Target, a polymerase nucleotidyl transferase domain-containing protein from Thermoplasmatales (possibly one domain of it): MEIIEKRMNQRNDILHNAIKYADSLKFKCTAILIGSYARGDFNLWSDIDILIIGDFQGNPLQRLKNIDFPPGYETILLTIDEVNKLKSKNSKFIKDAFNDGIILRDDHLLFSSNSK

Starting nanobody: EVQLQASGGGLVQAGGSLRLSCAASGRTLSYYSMAWFRQAPGKEREFVTAITPNGRTASYTDSVKGRFTISRDNAKNTVYLEMNSLKPEDTAVYYCATINYMRVGRFRRPSGYDYWGQGTQVTVSS

Predicted complex (target, then binder):
């Protein structure tokens, strides 16, 4: 009981800090917590994985230059077109993100409409 | 442990407005995502809107988008639903509910919510 409650408190703190990080981004984006913290199977050494969907230009390296990464965060940057392409290929990564991911920010309104 | 009290319903003419409130006791709401669901006679409970713990991100079902606004005041431990341009199809009992996390694939389902308010009746006449 005490260990389970401690893990829930740690997860809640991580989630609230992730929301703060997502809110701090100075560009229009949709951000989703993914990976072990979203699933609840994290450990002390787990990275905090965030999928950021935005109107990025250039190759992946150029995208990273414009993003300030807090310690312990792993950021995945995709455009809306890349997300749609991965969906059309039945990507397990995107399926898991869009099933188990936790919404942090949704400027692009990707989760505002009903989906079946 | 969380008790939710929804209020503010009533009878209103089509095109009118109402403001619903959902006050919580027992626990602070600041760690929870909050949602409004509604249930018309003979229908199952359906998702209306949800909001993140910090109040900055909301999701709406298509039929209420642009007309309804969810908000929260964590200092007052209360969530609100501003309903404008009401239609007879909006007639239902409105329920507020709590969930720890807005999971993309699940937050629209009633089965994911742990604590529910009693509901408040909204009736929109022609």
């Amino acid at each position: 009981m005490e260990i389970i409650e401690k893990r829930m408190n740690q997860r809640n703190d991580i989630l609230h800090n992730a929301i703060k990080y997502a809110d701090s981004l100075k560009f229009k984006c949709t951000a989703i917590l993914i990976g072990s913290y979203a699933r609840g199977d994290f450990n002390l050494w787990s990275d905090i994985d965030i999928l950021i969907i935005g109107d990025f230009q250039g190759n992946p390296l150029q995208r990273l230059k414009n993003i300030d990464f807090p310690p312990g965060y792993e950021t995945i940057l995709l455009t809306i077109d890349e997300v749609n392409k991965l969906k059309s290929k039945n990507s397990k990564f995107i399926k898991d993100a869009f099933n188990d991911g936790i919404i942090l920010r949704d400027d692009h309104l990707l989760f505002s409409s009903n989906s079946k | 442990e969380v008790q939710l009290q929804a209020s503010g319903g009533g009878l209103v003419q089509a095109g009118g407005s109402l403001r619903l409130s959902c006050a919580a006791s027992g626990r602070t709401l600041s760690y929870y995502s909050m949602a409004w669901f509604r249930q018309a006679p003979g229908k199952e409970r359906e998702f209306v809107t949800a909001i993140t713990p910090n109040g900055r991100t909301a999701s709406y079902t298509d039929s209420v988008k642009g007309r309804f606004t969810i908000s929260r005041d964590n200092a007052k431990n209360t969530v609100y639903l501003e309903m404008n341009s009401l239609k007879p199809e909006d007639t239902a009992v409105y329920y507020c509910a709590t969930i720890n996390y807005m999971r993309v694939g699940r937050f629209r389902r009633p089965s994911g919510y742990d604590y529910w308010g009693q509901g408040t009746q909204v009736t929109v006449s022609s």

The site spanned a target helix (Arg11 to Asp23), a second helical segment (Ala97 to Asp100), a strand (Ile102 to Asp106) and a loop (Phe111 to Asn114). The nanobody's CDR1 and CDR2 lay against the first helix, CDR3 paired with the backbone around the strand, and nearby framework residues met the loop. Numbering is sequential along each chain, with no antibody scheme applied.

All structures were computed, and each gain, loss or lack of change in binding was a prediction rather than a measurement. Every mutant was made from, and compared with, the best design so far, called the parent.

## Mutant 1: P53V and G105R

Together, P53V in CDR2 and G105R in CDR3 were predicted to weaken binding. The parent's Pro53 rested on target His16 and Ile19, and its Gly105 made a backbone hydrogen bond with target Asn99. The mutant could not be placed reliably on the target, and neither replacement could be blamed individually.

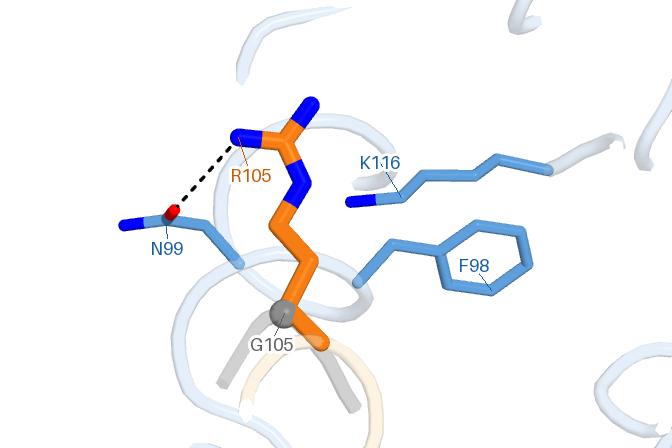
G105R near target Phe98, Asn99 and Lys116, with the old side chain in gray, the new one in orange and target residues in blue. The close-ups each come from a single predicted structure, whose polar contacts are dashed; the discussion ignores those that don't recur across predictions.

## Mutant 2: Y31D

Y31D in CDR1 was also predicted to weaken binding. The tyrosine had lain against Asn12 and His16 on the target helix, while the mutant's binding position was uncertain. A short, charged aspartate probably could not cover the same surface as the ring.

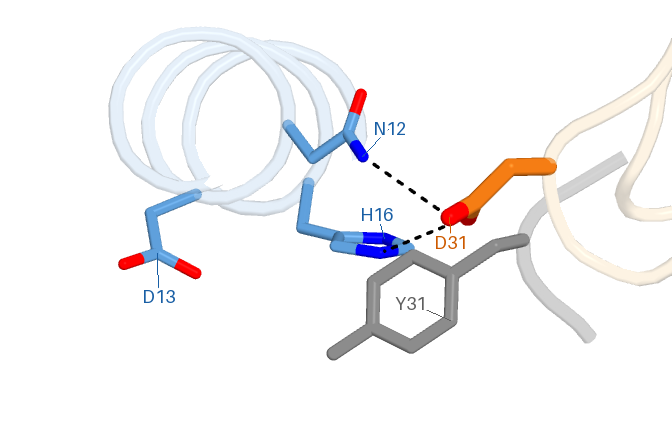
Y31D beside target Asn12, Asp13 and His16.

## Mutant 3: Y31H and T52F

Weaker binding was predicted for Y31H combined with T52F in CDR2. Histidine put a smaller ring where tyrosine had met target Asn12 and His16, and phenylalanine added bulk where threonine had only grazed target Ile103. No dependable model of the complex emerged, and the two effects could not be separated.

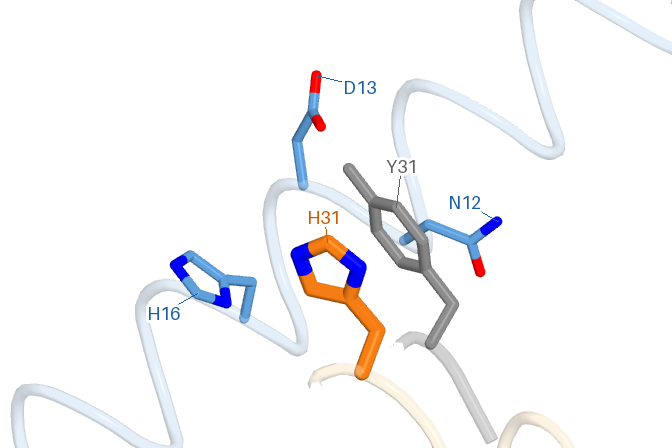
Y31H beside target Asn12, Asp13 and His16.

## Mutant 4: N100V and V104I

The CDR3 pair N100V and V104I was predicted to strengthen binding, and this mutant became the parent. Binder Asn100 had made no consistent contact, and valine only brushed target Asn12 and Leu15. Binder Ile104 kept valine's packing against target Phe98, Ile103 and Phe111 and its backbone hydrogen bond with Gly101, while adding packing against Ile32 and Gly101. Binder Arg103 also settled against target Asp100.

Isoleucine's extra carbon may have filled this hydrophobic patch more completely, but neither replacement was tried alone, so the credit belonged to the pair.

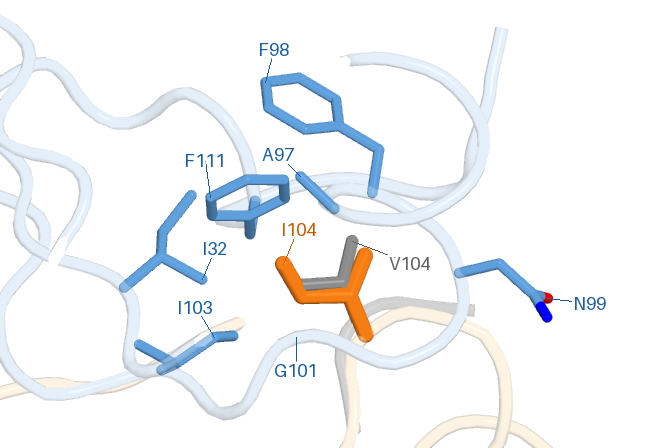
V104I among target Ile32, Ala97, Phe98, Asn99, Gly101, Ile103 and Phe111.

## Mutant 5: F107R

F107R in CDR3 was predicted to weaken binding greatly. The phenylalanine had rested on target Ile103, and with arginine the nanobody had no convincing placement. A flexible, charged side chain was probably a poor cover for this nonpolar part of the strand.

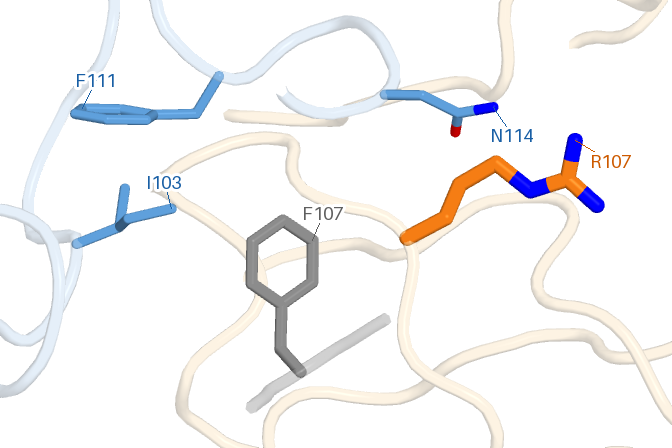
F107R, overlaid on the parent's pose, with target Ile103, Phe111 and Asn114.

## Mutant 6: T52L and P53F

The neighboring CDR2 replacements T52L and P53F were predicted to weaken binding. Binder Leu52 lay against target Leu104, where threonine had only skimmed Ile103, and Phe53 met target Ile19 as proline had. These contacts did not explain the loss.

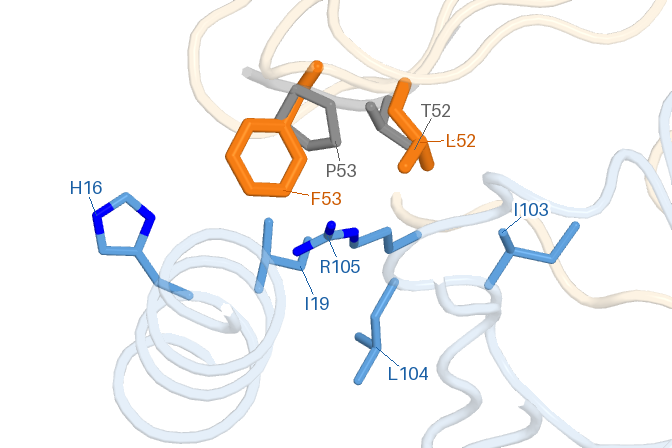
T52L and P53F with target His16, Ile19, Ile103, Leu104 and Arg105.

## Mutant 7: A58I and R103I

With A58I in CDR2 and R103I in CDR3, predicted binding was essentially unchanged, and the parent was retained. Binder Ile58 brushed target Phe111 as well as Ser112, which alanine had already grazed. Binder Ile103 still lay against target Asp100. Arginine's hydrogen bonds to the backbone of target Ala38 and Asp100 were gone, but so was its positive charge near target Arg11.

Elsewhere, binder Thr57 and Tyr101 gained packing against target Ile103 and Asn12, respectively, while binder Pro53 and Arg56 lost theirs against Ile19 and Asp23.

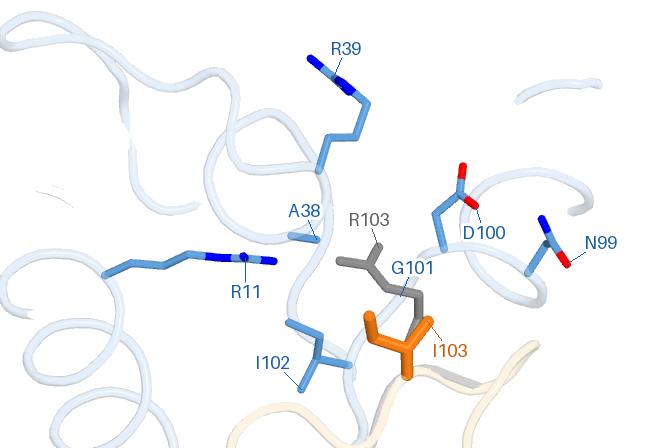
R103I with target Arg11, Ala38, Arg39 and Asn99 to Ile102.

## Mutant 8: P53F

On its own, P53F was predicted to weaken binding. The new ring reached target His16 in addition to Ile19, but binder Arg56 no longer packed against target Asp23. Proline restricts the backbone and may have held CDR2 in a shape that mattered more than extra contact. This would fit the other mutants that lacked it.

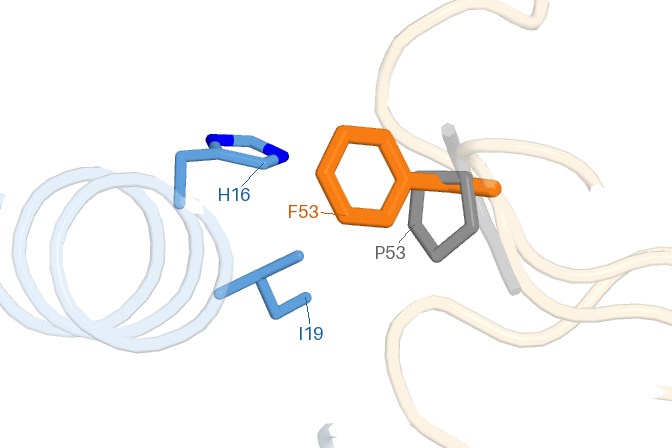
P53F beside target His16 and Ile19.

## Mutant 9: M102Q

A large weakening of binding was predicted for M102Q in CDR3. The methionine had packed against target Ile103 and shared a backbone hydrogen bond with it, whereas the mutant's placement was unresolved. Glutamine can form the same backbone bond, so the likely problem was its polar amide beside a hydrophobic residue.

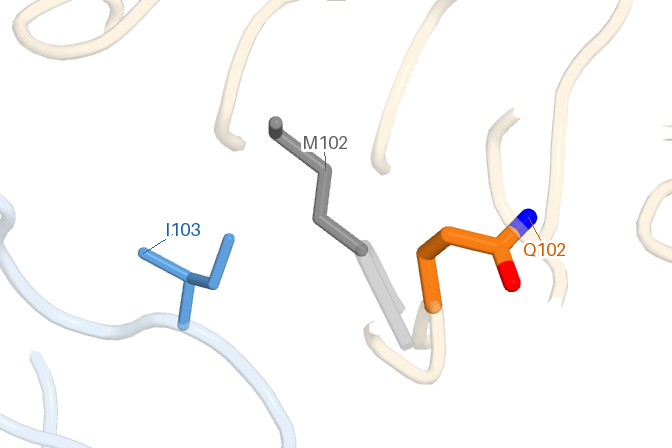
M102Q beside target Ile103.

## Mutant 10: R103I

R103I alone was predicted to strengthen binding, and it was carried forward into the new parent. As before, isoleucine kept the packing against target Asp100 and gave up arginine's hydrogen bonds to the target backbone. At the target loop, binder Asp62 gained packing and a hydrogen bond to the backbone of Asn114, while binder Arg108 lost its packing on that residue.

Relief of repulsion from target Arg11 plausibly outweighed the lost bonds. Comparison with mutant 7 suggested that A58I had cancelled this benefit.

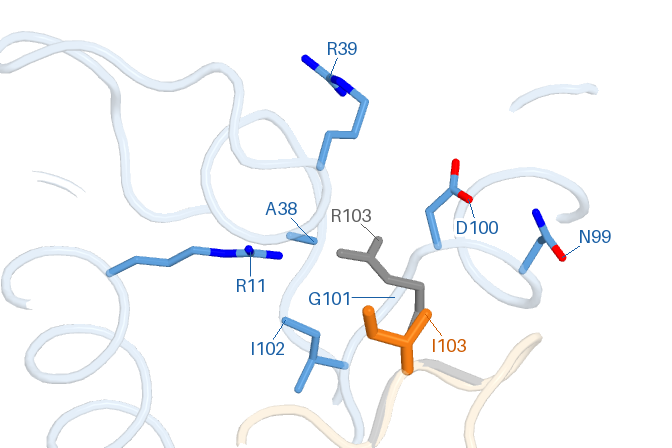
R103I with target Arg11, Ala38, Arg39 and Asn99 to Ile102.

## Mutant 11: N54D

N54D in CDR2 was predicted to weaken binding sharply. The parent's asparagine made only glancing contact with target Ile19 and Asp23. Aspartate packed against Ile19 but brought a negative charge close to Asp23. The two side chains are nearly the same size, so repulsion was the likely cause.

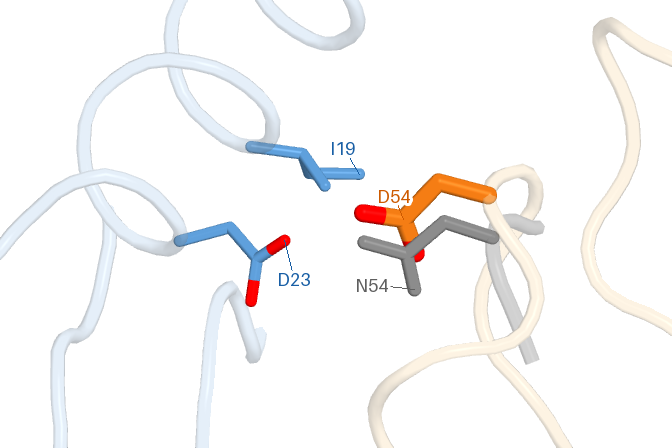
N54D beside target Ile19 and Asp23.

## Mutant 12: A58I and F107R

Combining A58I with F107R was predicted to weaken binding severely. The parent's Ala58 had grazed target Ser112 and its Phe107 had covered target Ile103, but the mutant yielded no trustworthy complex. F107R had been very damaging by itself in the previous parent and was probably the main cause here.

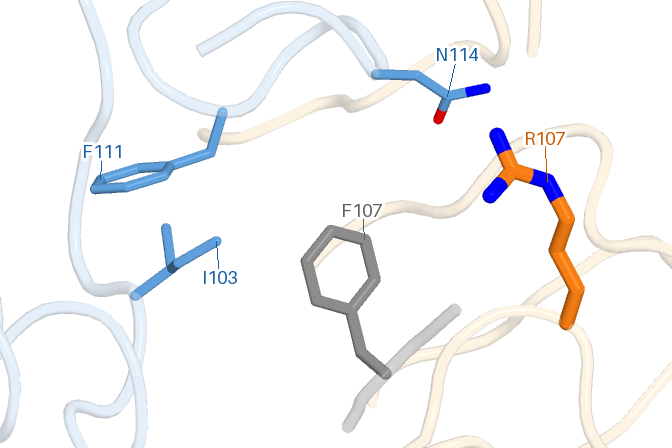
F107R, overlaid on the parent's pose, with target Ile103, Phe111 and Asn114.

## Mutant 13: G105Q

For G105Q in CDR3, the prediction was weaker binding. Glutamine lay against target Asn99 but lacked the backbone hydrogen bond that glycine had made with it. Binder Asp62 also lost its bond to the backbone of target Asn114.

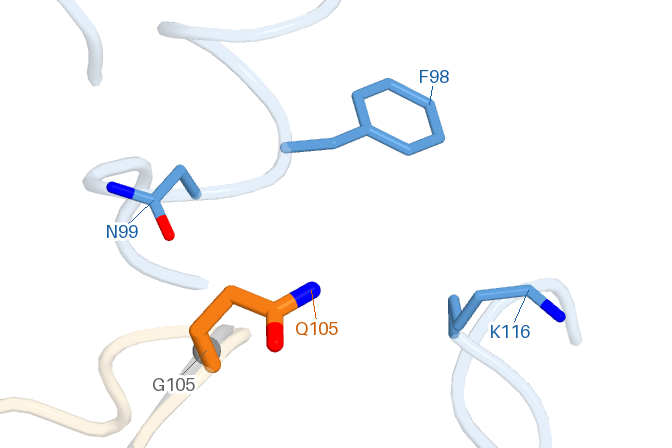
G105Q near target Phe98, Asn99 and Lys116.

## Mutant 14: G105Y

G105Y was likewise predicted to weaken binding. Tyrosine kept the backbone hydrogen bond with target Asn99 and packed against it, and binder Tyr60 gained a backbone hydrogen bond to target Ser112. The bond from binder Asp62 to target Asn114 was again lost.

Loss of the Asn99 bond therefore could not explain both results at this position. Glycine may have allowed a loop shape or a close approach that larger residues disturbed.

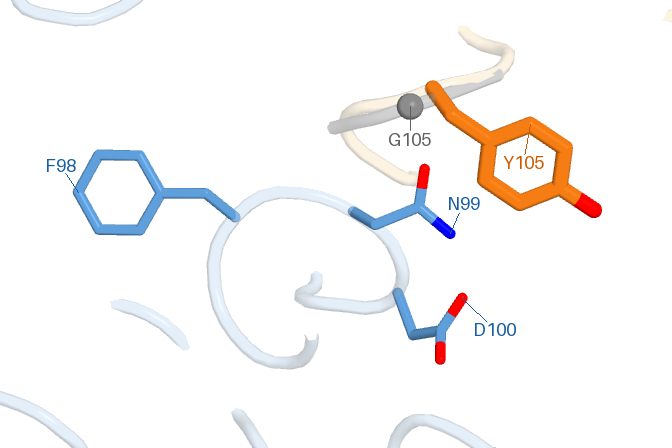
G105Y near target Phe98, Asn99 and Asp100.

## Mutant 15: R108E

The CDR3 charge reversal R108E was predicted to weaken binding. Arginine had hydrogen-bonded to the backbone of target Phe111 and Ser113, while glutamate barely reached Ser113. The shorter, acidic side chain cannot donate hydrogen bonds to backbone carbonyls, which probably accounted for the loss.

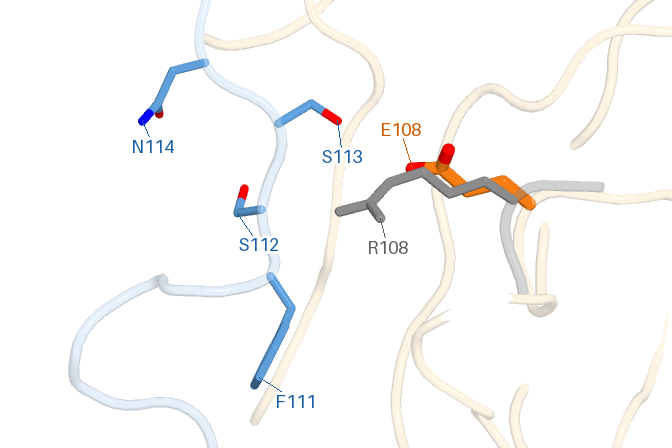
R108E beside the target loop from Phe111 to Asn114.

## The final design and what the target favored

The best design was mutant 10, carrying N100V, R103I and V104I. It was predicted to bind far more strongly than the starting nanobody, with moderate confidence in the modelled interface.

Final nanobody: EVQLQASGGGLVQAGGSLRLSCAASGRTLSYYSMAWFRQAPGKEREFVTAITPNGRTASYTDSVKGRFTISRDNAKNTVYLEMNSLKPEDTAVYYCATIVYMIIGRFRRPSGYDYWGQGTQVTVSS

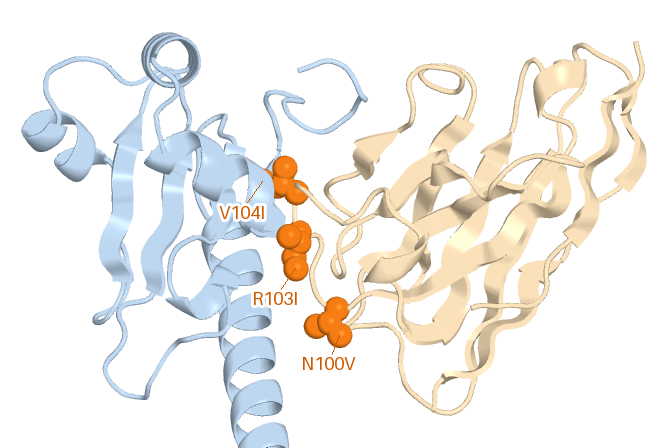
The final complex, with the target in pale blue, the nanobody in pale orange and the side chains that differ from the start as orange spheres.

The predictions favored a largely hydrophobic CDR3 paired with the target backbone through binder positions 102, 104 and 105. Binder Met102 and Phe107 covered target Ile103, and Ile104, introduced together with Val100, occupied the patch around target Ile32, Phe98 and Phe111. Binder position 103 did better with uncharged isoleucine near target Arg11, and position 105 did best as glycine.

Along the target helix, the models favored keeping binder Tyr31, Pro53 and a neutral residue at 54. At the target loop, they favored the long hydrogen-bond donor Arg108. Binder Tyr101 on the helix, the salt bridge from Arg56 to target Asp23 and the framework's bonds to the loop also contributed contacts, but those residues were never replaced.

The changes to avoid, according to the predictions, were polar or charged side chains at binder positions 102 and 107, acidic ones at 31, 54 and 108, and added bulk at 53 and 105.